Designing a minibinder for a YciI family protein

The target, a YciI family protein from Amycolatopsis: MFIVLIDYTAPVEEVDYLLADHAKWLDRHFGAGEFLAAGRRAPHSGCVIVTRPMPQVKLEAVLAANPIVQRRLAQFRIIEFNATRTAPELRLVNEALVV

The starting binder, 71 residues long: SSIYGEEFVEIVKGYILNGDIEPLEKALEDPKLRSMKEKLQIIKDSFKESGYSDEEIVEKIEAYFDRLDRQ

The two are predicted to dock like this:
Amino acid sequence: MFIVLIDYTAPVEEVDYLLADHAKWLDRHFGAGEFLAAGRRAPHSGCVIVTRPMPQVKLEAVLAANPIVQRRLAQFRIIEFNATRTAPELRLVNEALVV
Amino acid sequence: SSIYGEEFVEIVKGYILNGDIEPLEKALEDPKLRSMKEKLQIIKDSFKESGYSDEEIVEKIEAYFDRLDRQ
Repeated sequence: MFIVLIDYTAPVEEVDYLLADHAKWLDRHFGAGEFLAAGRRAPHSGCVIVTRPMPQVKLEAVLAANPIVQRRLAQFRIIEFNATRTAPELRLVNEALVV
Repeated sequence: SSIYGEEFVEIVKGYILNGDIEPLEKALEDPKLRSMKEKLQIIKDSFKESGYSDEEIVEKIEAYFDRLDRQ
């Protein structure tokens, strides 16, 4: 699994112009079953995304195509982890539950 | 540098859209580009397995290379 930190590097006014395109990008990757959760960071700092397991280079390509990242108004960081403890709603990604 | 310039991107598009592997194989003989072979295969195969169109895959690849060139 991954935690993605998107950090805005431009004034909020420039980022706000792209939020509709950003939401469409989120919807595409939620619809593909790639993203599990997304939310705002503090009022002016960015976005956090939790993803399913995938090849990291695939995730890098997904994030590179983000409209805010493409316009050079944000950067991203990727944190990989193995989910060995999960709430019941997330058991499908729990690596401690061998099926 | 010209590592990820317009010419290489067009070669990769030809591979993804039309299966034109020979121009890509020639380009990858350059040591600066050789490391991209595995990454391109992972991107192509993983997005195809997820049901993405070739045009969407090209979009993702173009964005990926544009970001690498900025680093």

The site centers on a helical stretch of the target that presents V57, A61, V62, A64 and A65, small or medium nonpolar residues interspersed with the charged K58 and E60. The target's R28, H29 and E34 form one flank, and its R72 and F76 the other. The binder meets this surface with its third and fourth helices and the loop between them. All structures and binding outcomes here come from computation, and none is measured. Every replacement is in the binder, and each variant is made from, and compared with, the best design so far.

1. What do G14->N, Q41->E and R67->Y together do to target engagement? They are predicted to strengthen it, and all three are kept. Position 14 in helix 1 and position 41 in helix 3 make no lasting contact with the target. In helix 4, Y67 rests against the target's A64 and F76, as arginine did. An aromatic ring plausibly suits this nonpolar patch better than a charged side chain, but the gain cannot be assigned to one replacement.

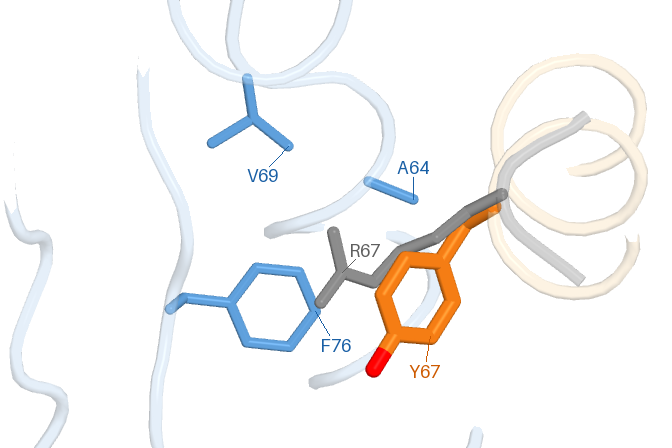
R67->Y beside the target's A64, V69 and F76, with the old side chain in gray, the new one in orange and target residues in blue. Only one of the repeated predictions is pictured each time, with dashes for its possible hydrogen bonds; the text goes by what most predictions agree on, which may be fewer bonds.

2. Consider I43->A, F47->H and Y64->W. Do they raise, lower or preserve predicted binding? They lower it sharply and are discarded. In helix 3, A43 still reaches the target's V57 but loses A61, while H47 keeps K58 but loses A61 and V62. In helix 4, W64 retains the tyrosine's partners and adds a hydrogen bond to the target's E60. That bond appears too little to offset thinner coverage of the nonpolar center.

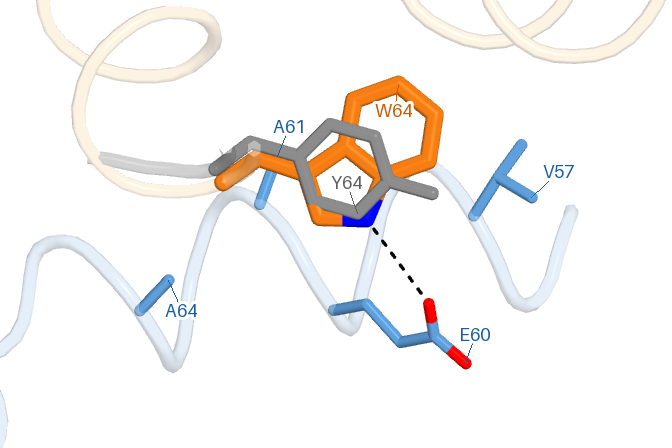
Y64->W with the target's V57, E60, A61 and A64.

3. True or false: K60->Q with R70->H changes predicted binding very little. True, and the best design so far stands. Both positions are in helix 4. Lysine lies against the target's A61, V62 and A65, which glutamine only grazes. Histidine gives up a hydrogen bond to the backbone of the target's V69, but replaces a like-charge encounter with the target's R72 by a hydrogen bond. These positions may be tolerant, or the losses and gains may cancel.

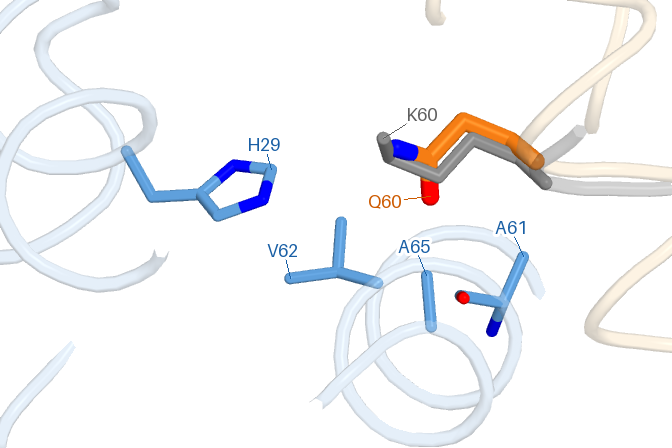
K60->Q with the target's H29, A61, V62 and A65.

4. Is the variant with S46->E and F47->E predicted to strengthen or weaken binding? It is predicted to weaken it, and is set aside. In helix 3, E46 keeps contact with the target's K58 and adds P55. E47 forms a salt bridge with K58, but sits near the target's negative E34 and abandons the phenylalanine's packing on A61 and V62. The salt bridge probably cannot pay for both repulsion and lost nonpolar contact.

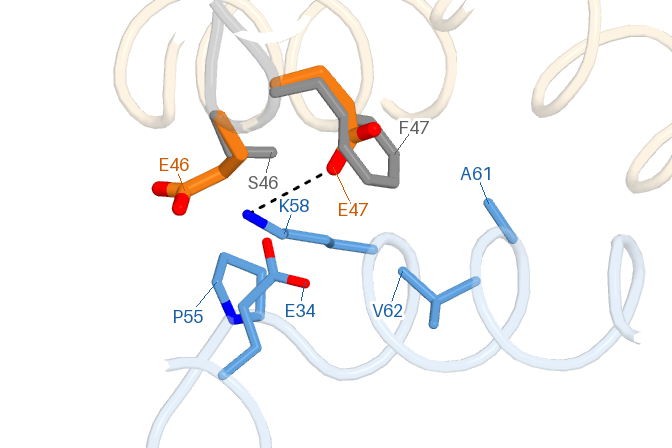
F47->E and S46->E with the target's E34, P55, K58, A61 and V62.

5. Do I42->Y and Y67->V improve complementarity with the target? No, predicted binding worsens, so neither is kept. Y42 in helix 3 still meets the target's P55 and V57, and V67 still meets its A64 and F76. Elsewhere, the binder's Y52 loses the target's A32, and its Y64 loses V57. Valine may cover its patch less fully than a ring, or the bulkier residue at 42 may disturb the neighboring fit.

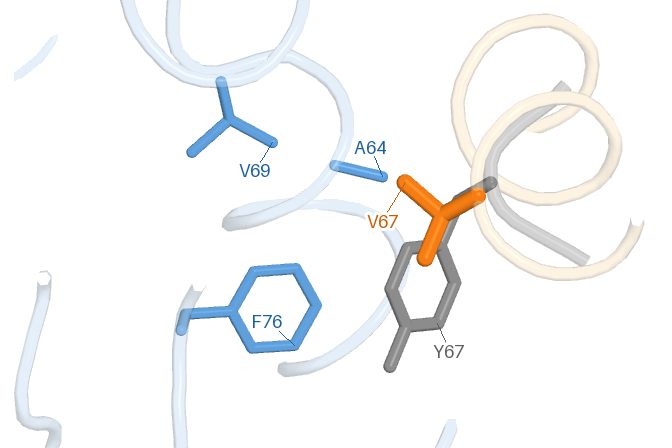
Y67->V with the target's A64, V69 and F76.

6. Is predicted binding impaired by I42->T and I43->L? No, it is enhanced, and this variant becomes the best design so far. T42 keeps the isoleucine's contacts with the target's P55 and V57. L43 stays on V57 but leaves A61, and the binder's S46 comes away from K58. These contacts do not explain the gain. Leucine generally favors helices more than isoleucine does, which might help helix 3, though neither replacement is tested alone.

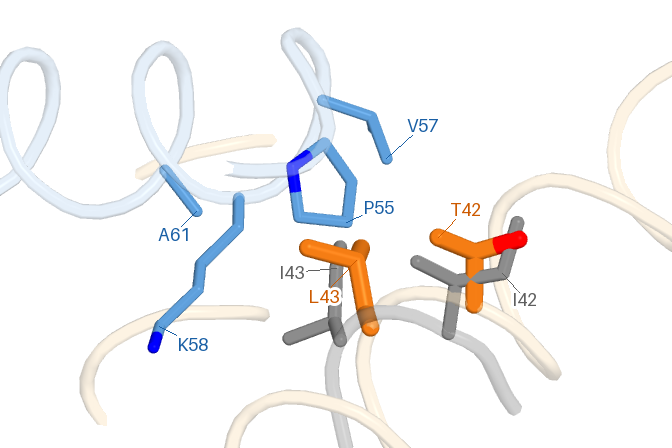
I42->T and I43->L with the target's P55, V57, K58 and A61.

7. Predict the consequence of S2->P and L33->Y for target engagement. Probably no change, and they are not carried forward. Position 2 lies in the loop at the start of the chain and position 33 in helix 3. Neither has a stable contact with the target before or after, which fits the neutral result.

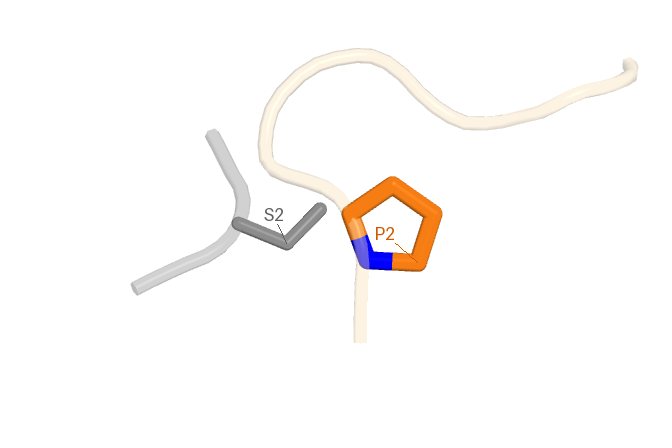
S2->P, with no target residue near enough to be drawn.

8. Consider K39->R and Y64->L. Does predicted binding rise, fall or hold? It falls, and the variant is dropped. R39 in helix 3 keeps the lysine's positive charge and its contact with the target's V57. L64 still touches the target's E60 and A61 but no longer reaches V57. The shorter reach of leucine is the likelier cause, although the arginine may contribute.

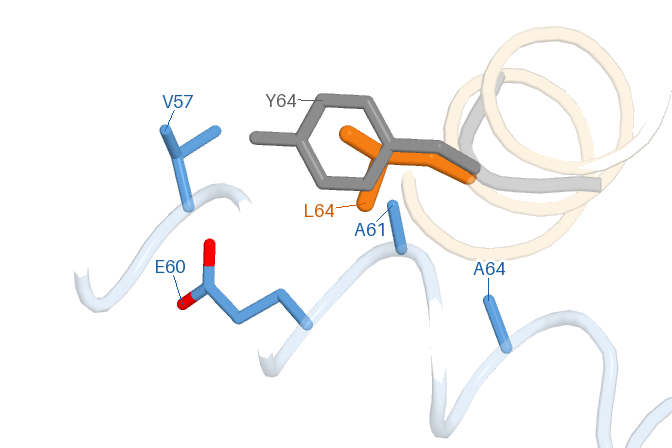
Y64->L with the target's V57, E60, A61 and A64.

9. True or false: V12->A with E38->T makes little difference to predicted binding. False; it improves, and both replacements are kept. Neither position 12 in helix 1 nor position 38 in helix 3 holds a contact with the target, yet the interface adjusts. The binder's S50 gains a hydrogen bond to the target's E34, and its S46 and Y52 settle against K58. In exchange, S46 leaves the target's P55, F47 leaves V62, and Y52 loses its hydrogen bond to H29. The benefit is presumably indirect, through how the helices sit.

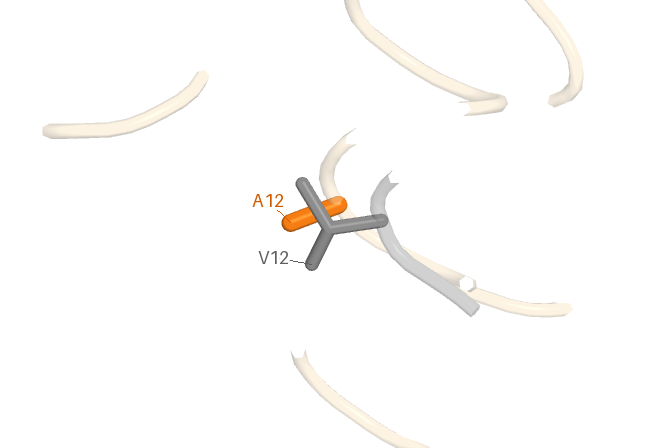
V12->A, with no target residue in drawing range.

10. Are A63->I and D66->T, both in helix 4, expected to strengthen or weaken binding? They are expected to weaken it greatly, so both are dropped. A63 fits against the target's A64, A65 and Q70, whereas the larger isoleucine touches only A65. T66 forfeits the aspartate's salt bridge with the target's R72. Farther off, the binder's Y52 loses the target's R28 and H29, and its S50 loses E34. Extra bulk at a close approach may be prying the surfaces apart, on top of the lost charge pair.

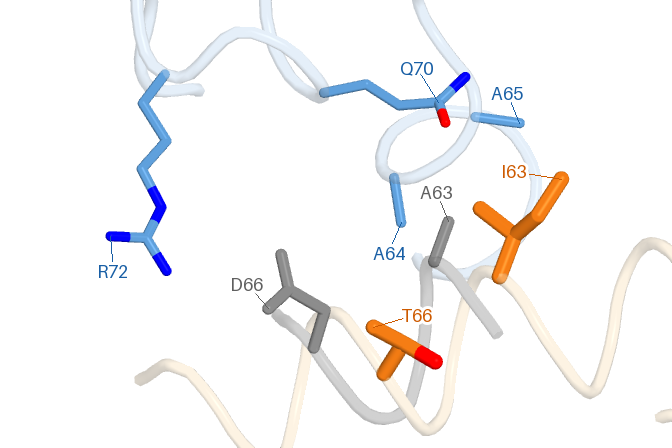
A63->I and D66->T with the target's A64, A65, Q70 and R72.

11. Do S50->D and R70->Y make a better match to the target? No, modelled binding is far worse, and the variant is discarded. At the end of helix 3, serine hydrogen bonds to both the target's E34 and K58. Aspartate forms a salt bridge with K58 but brings negative charge close to E34, and the binder's Y52 loses its hydrogen bond to E34 and its packing on R28 and H29. Y70 stays against the target's R72 without the like charge, but loses the bond to the V69 backbone. A neutral hydroxyl seems better suited to lying between opposite charges.

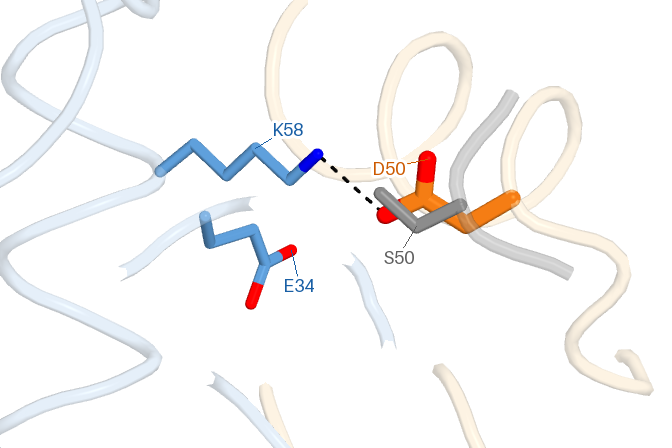
S50->D with the target's E34 and K58.

12. Is predicted binding impaired by A63->I, Y64->W and Y67->M? Yes, severely, and none is kept. The binder shifts on the target. I63 trades the target's A65 for R72, W64 hydrogen bonds to E60 but leaves V57 and A61, and M67 keeps A64 and F76 but loses E60. Helix 3 also gives up contacts with the target's P55, K58 and E34. Enlarging two adjacent side chains may leave helix 4 unable to sit as before.

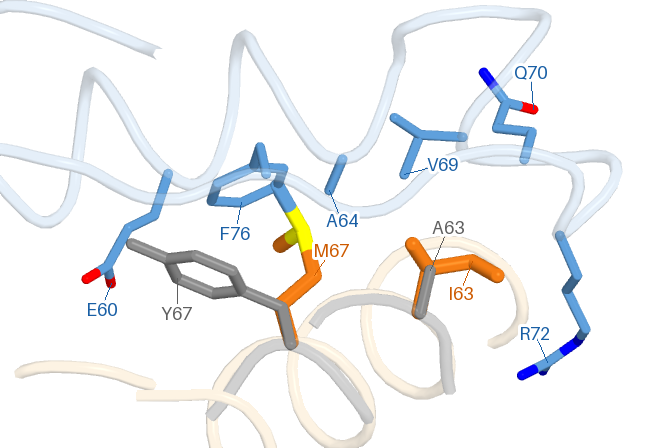
A63->I and Y67->M with the target's E60, A64, Q70, R72 and F76, the old binder overlaid on the new pose.

13. How should Y52->T and Y67->W affect target engagement? It is predicted to become much weaker, and the best design so far stands. From the connecting loop, Y52 lies against the target's R28, H29, E34 and K58 and hydrogen bonds to E34. Threonine holds none of these contacts. W67 keeps the tyrosine's partners, the target's E60, A64 and F76, so the loss of the loop's ring is the more likely explanation.

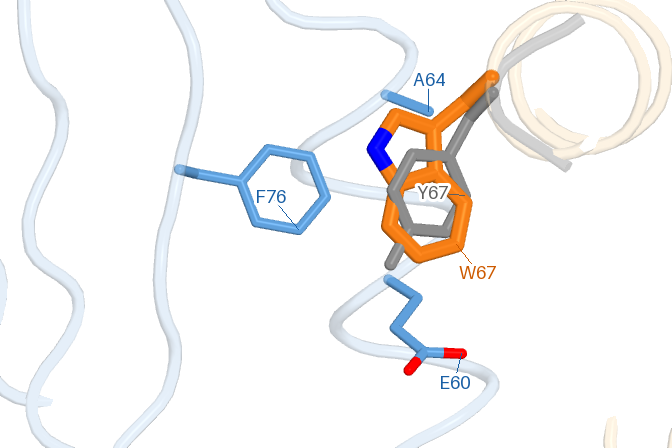
Y67->W with the target's E60, A64 and F76.

14. Consider L43->M and Y67->R. Do they raise, lower or preserve computed binding? They lower it a great deal and are not kept. M43 stays on the target's V57 but loses K58, which leucine reaches in the best design so far. R67, the original residue, touches the target's A64 and F76 but not E60. The binder's S50 also loses its bond to the target's E34. This fits a preference for tyrosine at 67, though methionine may share the blame.

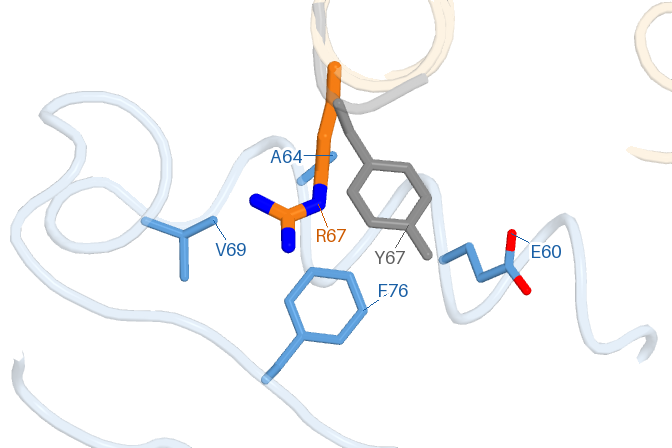
Y67->R with the target's E60, A64, V69 and F76.

15. True or false: S46->D with A63->T leaves predicted binding nearly unchanged. False; it deteriorates sharply, and the variant is dropped. D46 gains a salt bridge with the target's K58 and contact with P55. T63 keeps only the target's A65, losing A64 and Q70. As in variant 10, the binder's Y52 leaves R28 and H29 and its S50 leaves E34. The repeated pattern suggests that a branched side chain at 63 fits poorly.

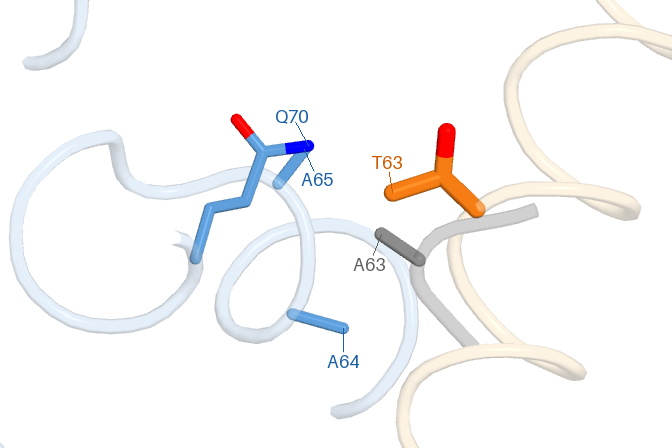
A63->T with the target's A64, A65 and Q70.

16. Is the variant with S50->D and Y52->F predicted to strengthen or weaken binding? It is predicted to weaken it, and is not kept. D50 again pairs with the target's K58 while crowding the like-charged E34. F52 keeps a ring against the target's R28, H29 and E34 and trades K58 for A32, but has no hydroxyl to offer. E34 thus loses its hydrogen bonds from both positions and gains a negative neighbor, a plausible reason for the decline.

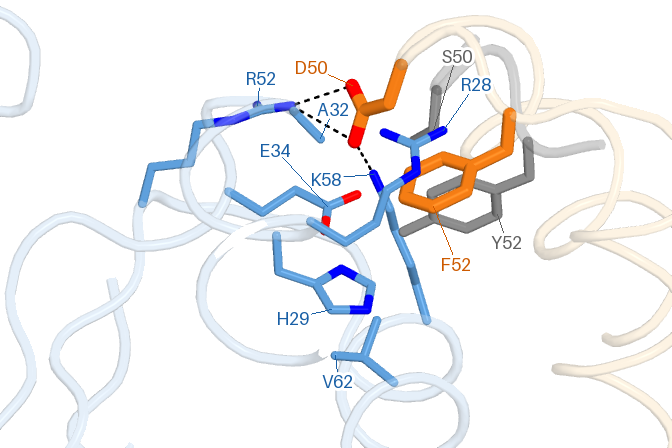
Y52->F and S50->D with the target's R28, H29, A32, E34 and K58.

The best design overall is variant 9, which carries V12->A, G14->N, E38->T, Q41->E, I42->T, I43->L and R67->Y. It is predicted to bind far better than the starting binder, with a confidently modelled interface.

Its sequence: SSIYGEEFVEIAKNYILNGDIEPLEKALEDPKLRSMKTKLETLKDSFKESGYSDEEIVEKIEAYFDYLDRQ

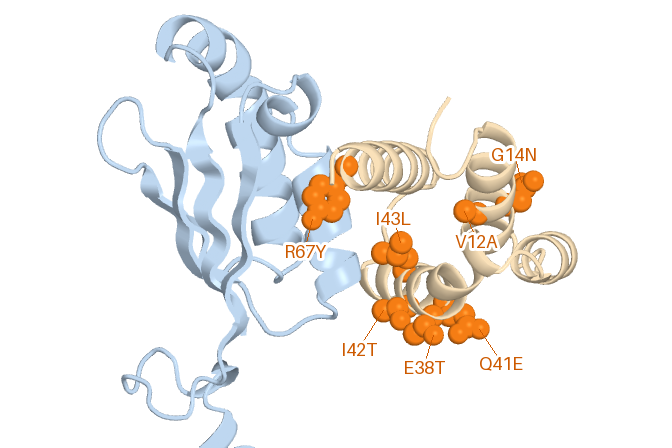
The final complex, with the target in pale blue, the binder in pale orange and side chains that differ from the start as orange spheres.

What does this target want from a binder? Because replacements come in groups, the preference at each position is an inference. The predictions favor nonpolar coverage of the target's V57 and A61 by the binder's L43, F47 and Y64, with T42 alongside P55, and a tyrosine at 67 over the target's A64 and F76. They favor a small alanine at 63, where helix 4 comes close to the target. On one flank they favor neutral hydroxyls from S50 and Y52 for the target's E34, with the Y52 ring against R28 and H29. On the other they favor retaining D66 opposite the target's R72. Glutamine at 60 and histidine at 70 are tolerated together, and positions outside the interface can still matter.

The predictions disfavor branched residues at 63, leucine or tryptophan at 64, and polar substitutes for the rings at 47 and 52. They also disfavor acidic residues at 46, 47 and 50: every variant that forms a new salt bridge with the target's K58 is predicted to bind worse, and at 47 and 50 the acid also lands beside the target's E34.